# Exploring a minibinder against a head decoration protein

The target is the head decoration protein from Pseudomonadaceae.

Target sequence: MSNPERKSYLPTQLSAGDFPIVMDTGVIAAGQKLARGAVLGQVTASGEFLLCKAAAEDGSQKPTAILDQDVDTTDGAKSVPIRLTGQVLGSQLTLGEGLSLAAAKAALRPLCLFIR

Starting binder sequence: SKAEIDAALRRPDMLERMAEKFLGQLEEAIRNGSDGREVEHNREMAEEVRMALRERRAAKRKLRAARAQ

The predicted pose of the binder on its target:
Amino acid sequence: MSNPERKSYLPTQLSAGDFPIVMDTGVIAAGQKLARGAVLGQVTASGEFLLCKAAAEDGSQKPTAILDQDVDTTDGAKSVPIRLTGQVLGSQLTLGEGLSLAAAKAALRPLCLFIR
Amino acid sequence: SKAEIDAALRRPDMLERMAEKFLGQLEEAIRNGSDGREVEHNREMAEEVRMALRERRAAKRKLRAARAQ
């Protein structure tokens, strides 16, 4: 498909576009109330996601995904959309205790989740 | 096909291929860009993607070294 008759070059036509967004369903562990944009880590043993906190020792201290929907798991774990790749705005993120934006950016970059 | 794309996204090598493809698109846009903030934006994004690729390669090398004893 081509569009050869464009009379001006718009940024979206000359830009590379955005990195493809890959979404999946993630199980958010019980006991959390999180907003869309929360930076998540995955517990190694269970595969469930927690708000990423730097002091965790269960694997969830490593940022791996971003929550794509508000969720309240006070009454038990829930499956919700999570973002695995793409570009996100740093100003829209929620960072757990001890996690800096710079650390989240560095950890998510090799997963092709780019914080802008 | 969509089914092939879905299967590829579940494999770590294909994430690397996606990044390489995107980097090529950014580099082309930089070469073809006339000026301004769009070219600068694309350069910044290209550097992020290059860092991602380097980090993945370094992680693979570090893992191989650790397993080799």

All structures and outcomes here come from computation, and no affinity has been measured.

## 1. Q25W

With Q25W in the binder's first helix, predicted affinity falls. Q25 only grazes target A16, and tryptophan finds no stable contact. The binder also shifts, pulling its L26 away from A16, which suggests that the large ring is poorly accommodated. The starting sequence remains the working design.

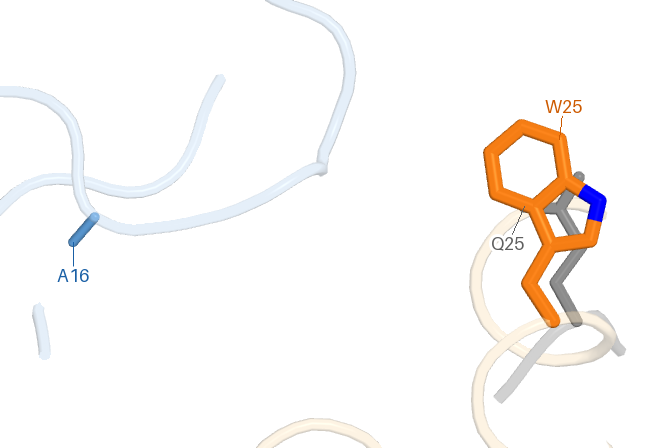
Q25W beside target A16, with the old side chain gray, the new one orange and target residues blue. The close-ups each come from a single predicted structure, whose polar contacts are dashed; the text counts only contacts that most of the models share.

## 2. A19S and M45L

Computed binding goes down for the A19S and M45L mutant, so it is dropped. Serine, like alanine, just brushes target F19 and C112. In the second helix, M45 rests against target Q87 and F114, whereas leucine keeps only Q87. Binder M18 picks up target V22. Losing the F114 contact may matter, but the two replacements cannot be judged separately.

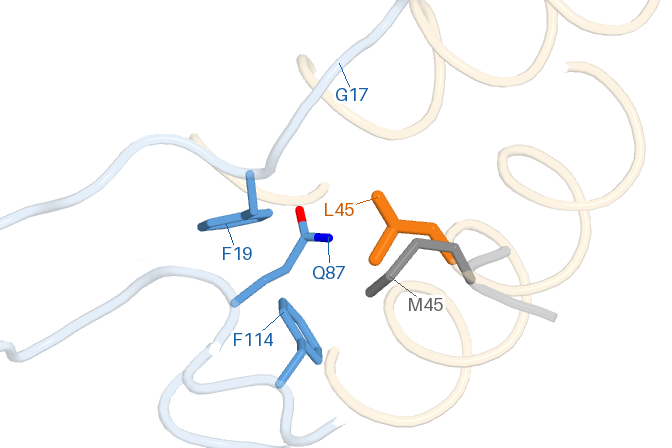
M45L with target G17, F19, Q87 and F114.

## 3. E38F and E55Y

Together, E38F and E55Y leave predicted affinity about level. Binder position 38 loses its hydrogen bond to target S15, while position 55 gives up a salt bridge to target R109 but stays against P110. The binder moves, and its L26 leaves target A16. Neither polar bond appears essential, and the working design stands.

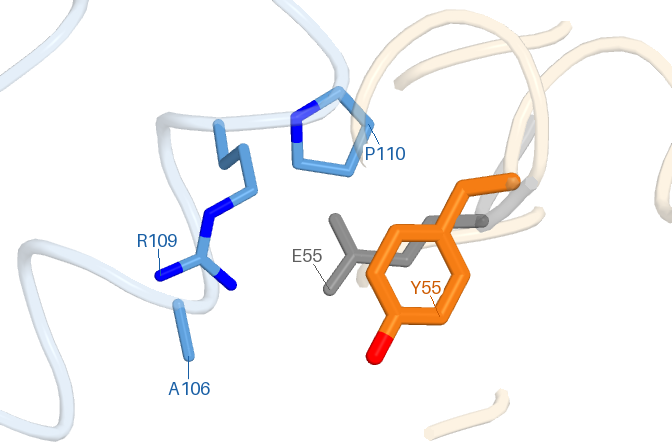
E55Y with target A106, R109 and P110.

## 4. A19M

A19M sends computed binding sharply down and is discarded. Methionine presses against target F19 and C112, which alanine only skims. The added contact does not explain the loss, though a long side chain may crowd a spot where the first helix lies close to the target.

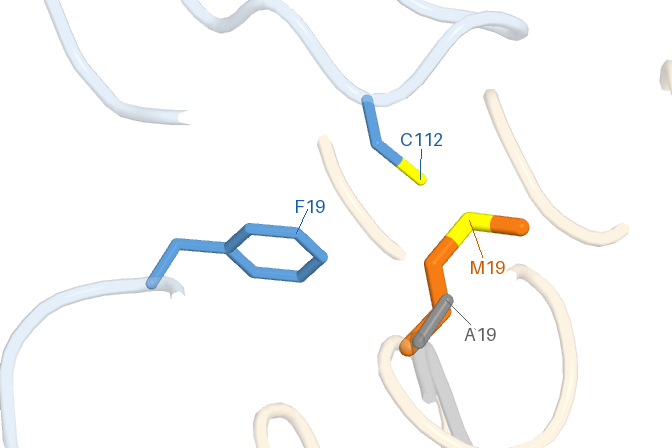
A19M with target F19 and C112.

## 5. M45W

Predicted affinity hardly moves with M45W. Tryptophan keeps methionine's contacts with target Q87 and F114 and extends to R116. There seems to be room for a large ring, but filling it brings no clear gain, so the working design retains M45.

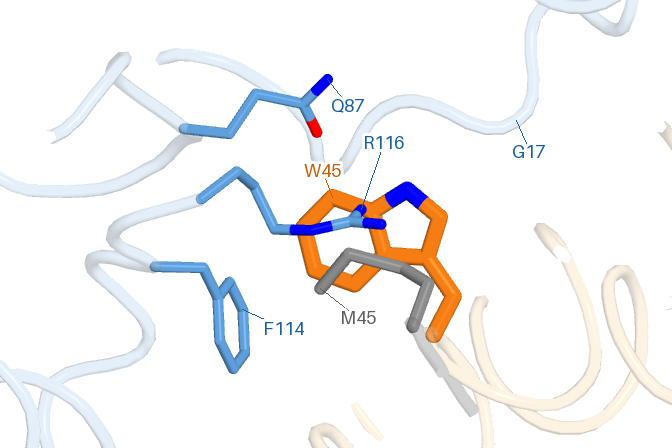
M45W with target G17, Q87, F114 and R116.

## 6. V49E

For V49E, predicted affinity falls steeply. Valine in the second helix sits against target F114, while the mutant cannot be placed on the target with confidence. A plausible cause is the cost of shielding a carboxylate from water beside a nonpolar ring. V49 stays.

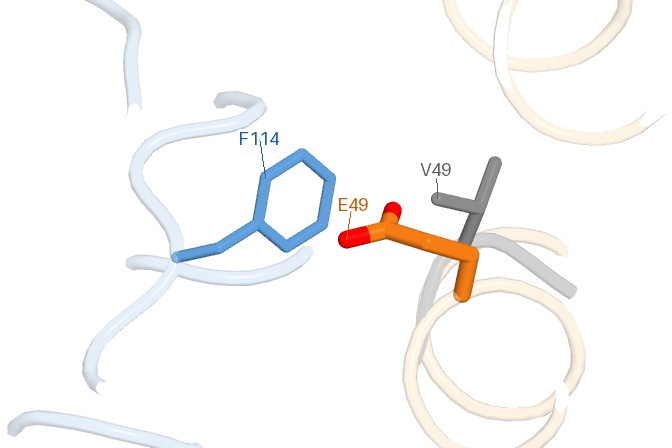
V49E near target F114, with the mutant overlaid on the earlier design's pose.

## 7. L26I and E55Q

Computed binding is essentially unchanged by L26I and E55Q, and neither is kept. Isoleucine makes lighter contact with target A16 than leucine does. Glutamine still lies against target P110 but has no charge to pair with R109. As with tyrosine at this position, the salt bridge looks dispensable.

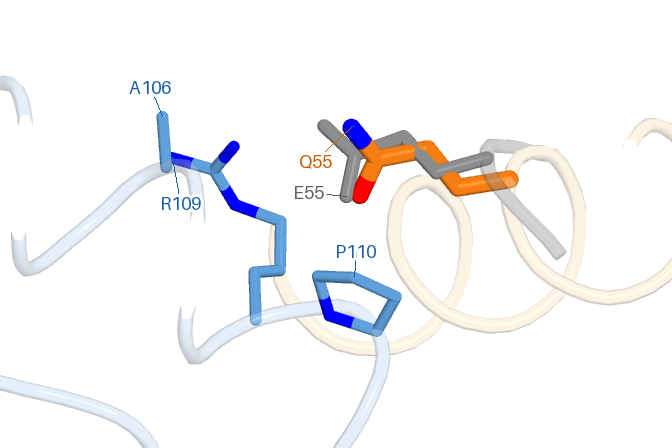
E55Q with target A106, R109 and P110.

## 8. H41D and M45F

When H41D is combined with M45F, predicted affinity rises. Histidine leans on target R116, while aspartate only grazes it, though it brings a complementary charge. Phenylalanine holds target Q87 and F114 and also reaches R116. Tryptophan made the same contacts without benefit, so the charge may contribute, but neither replacement is tested alone. Both enter the working design.

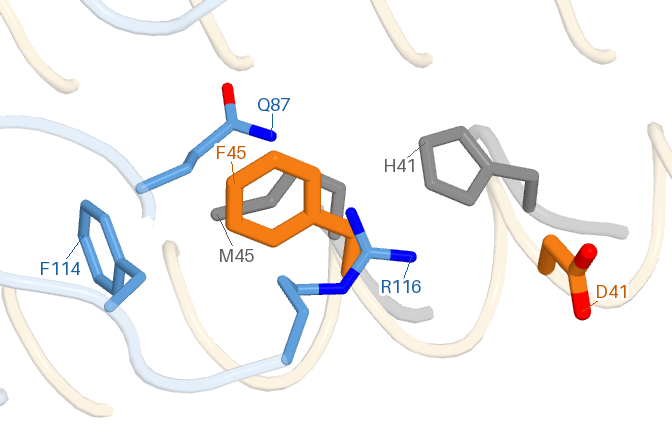
M45F and H41D with target Q87, F114 and R116.

## 9. A66L

Computed binding goes up with A66L, which is carried forward. Neither side chain, near the end of the second helix, has a lasting target contact. The binder does settle differently: its F22 gains target P20, its F45 trades target R116 for F19, and its A29 leaves target A16. The effect is presumably indirect, and the contacts do not show how leucine causes it.

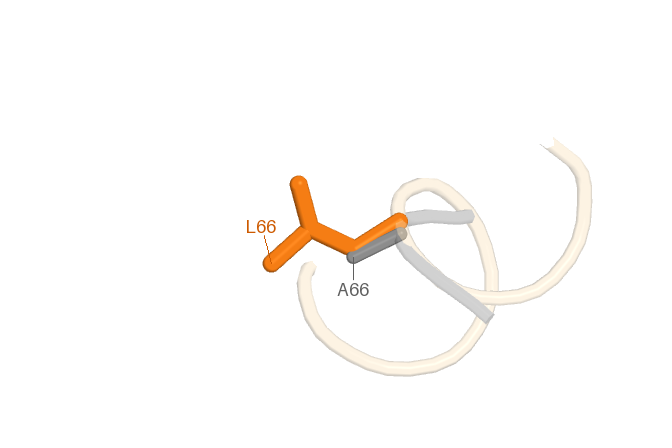
A66L with the old binder overlaid on the new pose and no target residue near enough to draw.

## 10. D41N and E55D

Pairing D41N with E55D makes predicted affinity fall a long way, and the mutant is set aside. In the working design, D41 now forms a salt bridge with target R116, which neutral asparagine loses. D55 preserves the bridge to target R109 and the contact with P110, and binder R11 gains target L84. The lost R116 bridge is the likelier cause, although shortening residue 55 could also contribute.

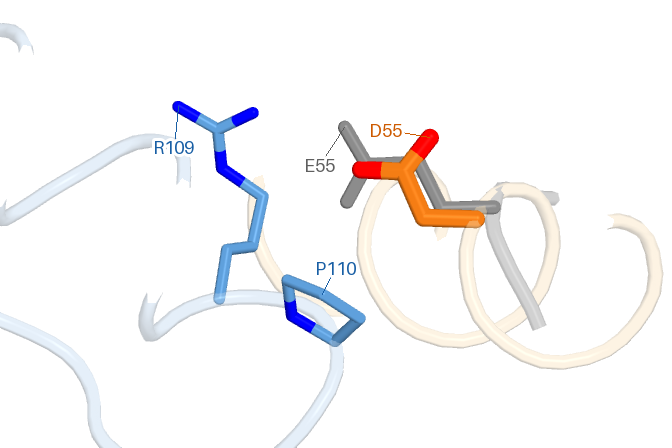
E55D with target R109 and P110.

## 11. E4M

E4M brings computed binding down, so E4 stays. Near the binder's N-terminus, glutamate has no steady partner and methionine merely brushes target T44. The binder shifts, its F22 gaining target G17 and its L26 and A29 meeting target A16. Meanwhile, its F22 loses target P20 and its F45 loses target F19. This partly reverses the changes seen with A66L, hinting that F19 and P20 are the more valuable partners.

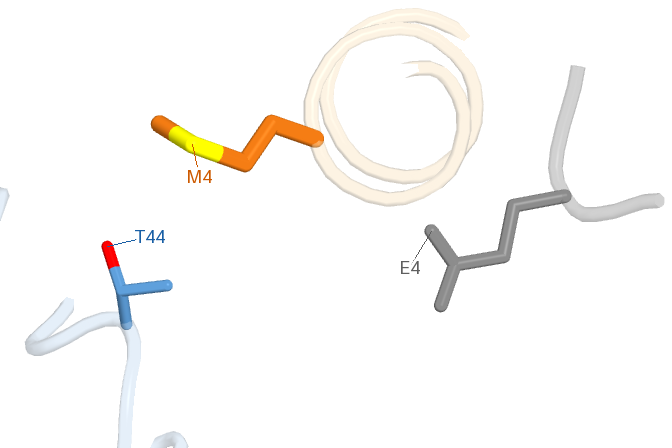
E4M near target T44, with the old binder overlaid on the new pose.

## 12. M18W, F45N and E55D

The mutant carrying M18W, F45N and E55D shows a large fall in predicted affinity and is not kept. W18 retains methionine's contacts with target F19, P20 and V22. N45 hydrogen-bonds to target Q87 but abandons F19 and F114, and D55 keeps target P110 without the R109 bridge.

Elsewhere, binder L15 loses target L111 and binder F22 loses target P20. Binder E4 meets target K62, and binder R11 hydrogen-bonds to the backbone of target T64 and L84. These gains seem a poor exchange for nonpolar packing, though no single replacement can be blamed.

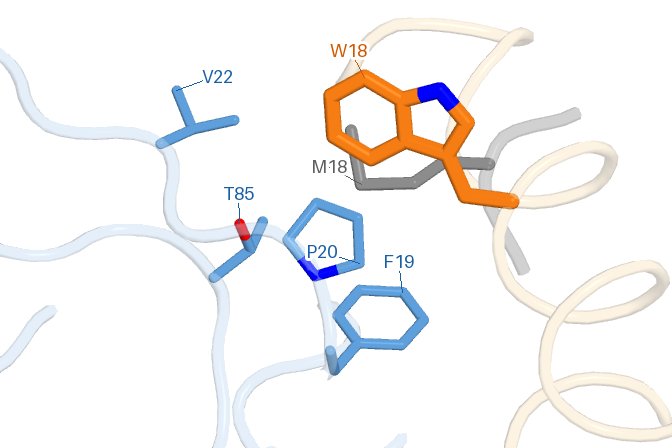
M18W with target F19, P20, V22 and T85.

## 13. D13N, F22H and R56I

Predicted affinity rises with D13N, F22H and R56I, and this mutant becomes the working design. Binder position 13 has no stable target contact before or after. Histidine keeps phenylalanine's place against target D18, F19 and P20, offering a more polar ring beside the acidic D18. Isoleucine gives up arginine's hydrogen bond to the backbone of target P110 but still rests on that residue, whose nonpolar ring should suit it. Binder M18 also gains target T85. The credit cannot be divided among the replacements.

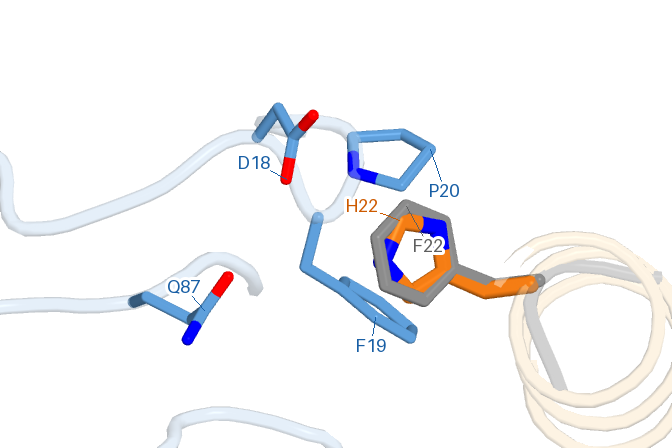
F22H with target D18, F19, P20 and Q87.

## 14. F45V

F45V leaves computed binding roughly where it is. Valine loses the ring's contacts with target F19, Q87 and F114 and touches R116 instead, while binder V49 comes against F114. That neighbor may compensate, so an aromatic residue seems optional here. The working design keeps F45.

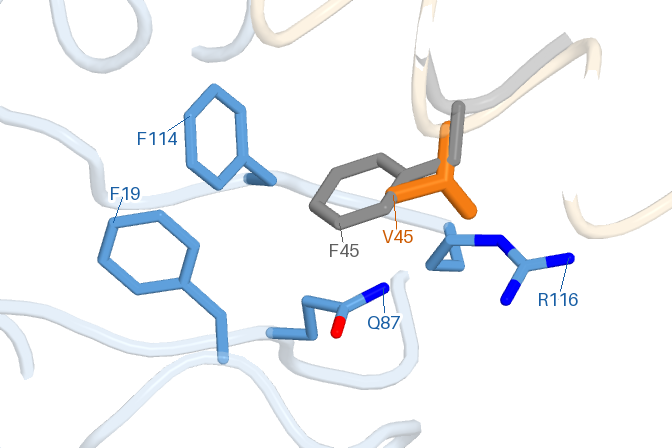
F45V with target F19, Q87, F114 and R116.

## 15. H22T and A59R

Little happens to predicted affinity with H22T and A59R, and neither is adopted. The smaller threonine keeps target F19 but loses D18 and P20, and binder position 59 has no steady partner either way. Binder F45 gains target R116 and binder V49 gains target F114, perhaps offsetting the losses.

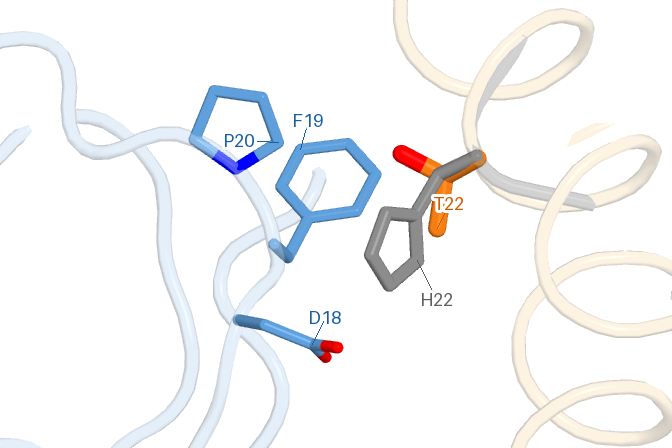
H22T with target D18, F19 and P20.

## 16. E48N

With E48N, computed binding holds about steady. Glutamate lies along target R109 and F114, which the shorter asparagine only skims. The salt bridges that E48 forms with target K105 and R109 in the starting design are already absent, which may explain why its charge matters little. E48 is retained.

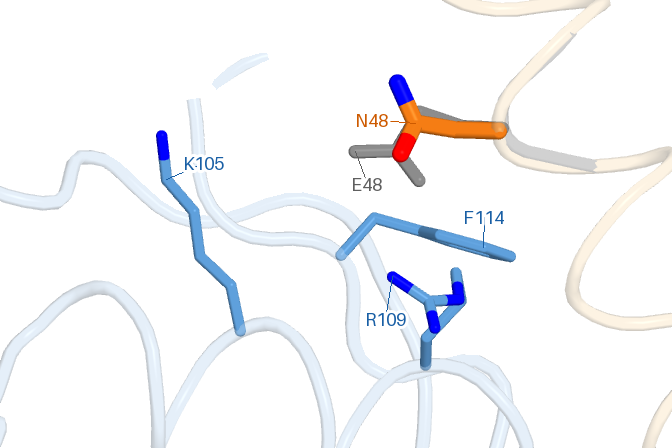
E48N with target K105, R109 and F114.

## What the target wants from a binder

The best design is mutant 13, which carries D13N, F22H, H41D, M45F, R56I and A66L. Its predicted affinity is far above that of the start, and its interface is modelled with confidence.

Final sequence: SKAEIDAALRRPNMLERMAEKHLGQLEEAIRNGSDGREVEDNREFAEEVRMALREIRAAKRKLRALRAQ

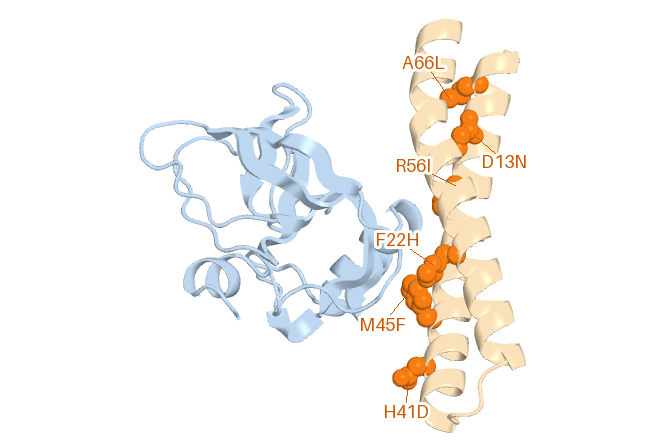
The final complex, with the target pale blue, the binder pale orange and side chains that differ from the start as orange spheres.

The predictions favor a largely nonpolar interface spread over both binder helices. On the first, L15 covers target L111 and C112, M18 lies against target F19, P20, V22 and T85, and R11 rests on target L84. Binder position 22 sits against target F19, where histidine serves well and threonine is tolerated. Position 19 appears best kept small.

On the second helix, the predictions favor a nonpolar residue at 45 near target F114, with phenylalanine retained and valine about equal. Position 49 also seems to need a nonpolar side chain. Binder E48, M51 and A52 line target R109, while E55 and I56 meet target P110. The most promising charge is binder D41 opposite target R116, and those at 48 and 55 look less important. Leucine is preferred to alanine at 66, apparently for indirect reasons.

The predictions argue against methionine at binder positions 4 and 19, tryptophan at 25 and glutamate at 49. Asparagine at 41 or 45 and aspartate at 55 are also suspect, though they appear only in combination with other replacements.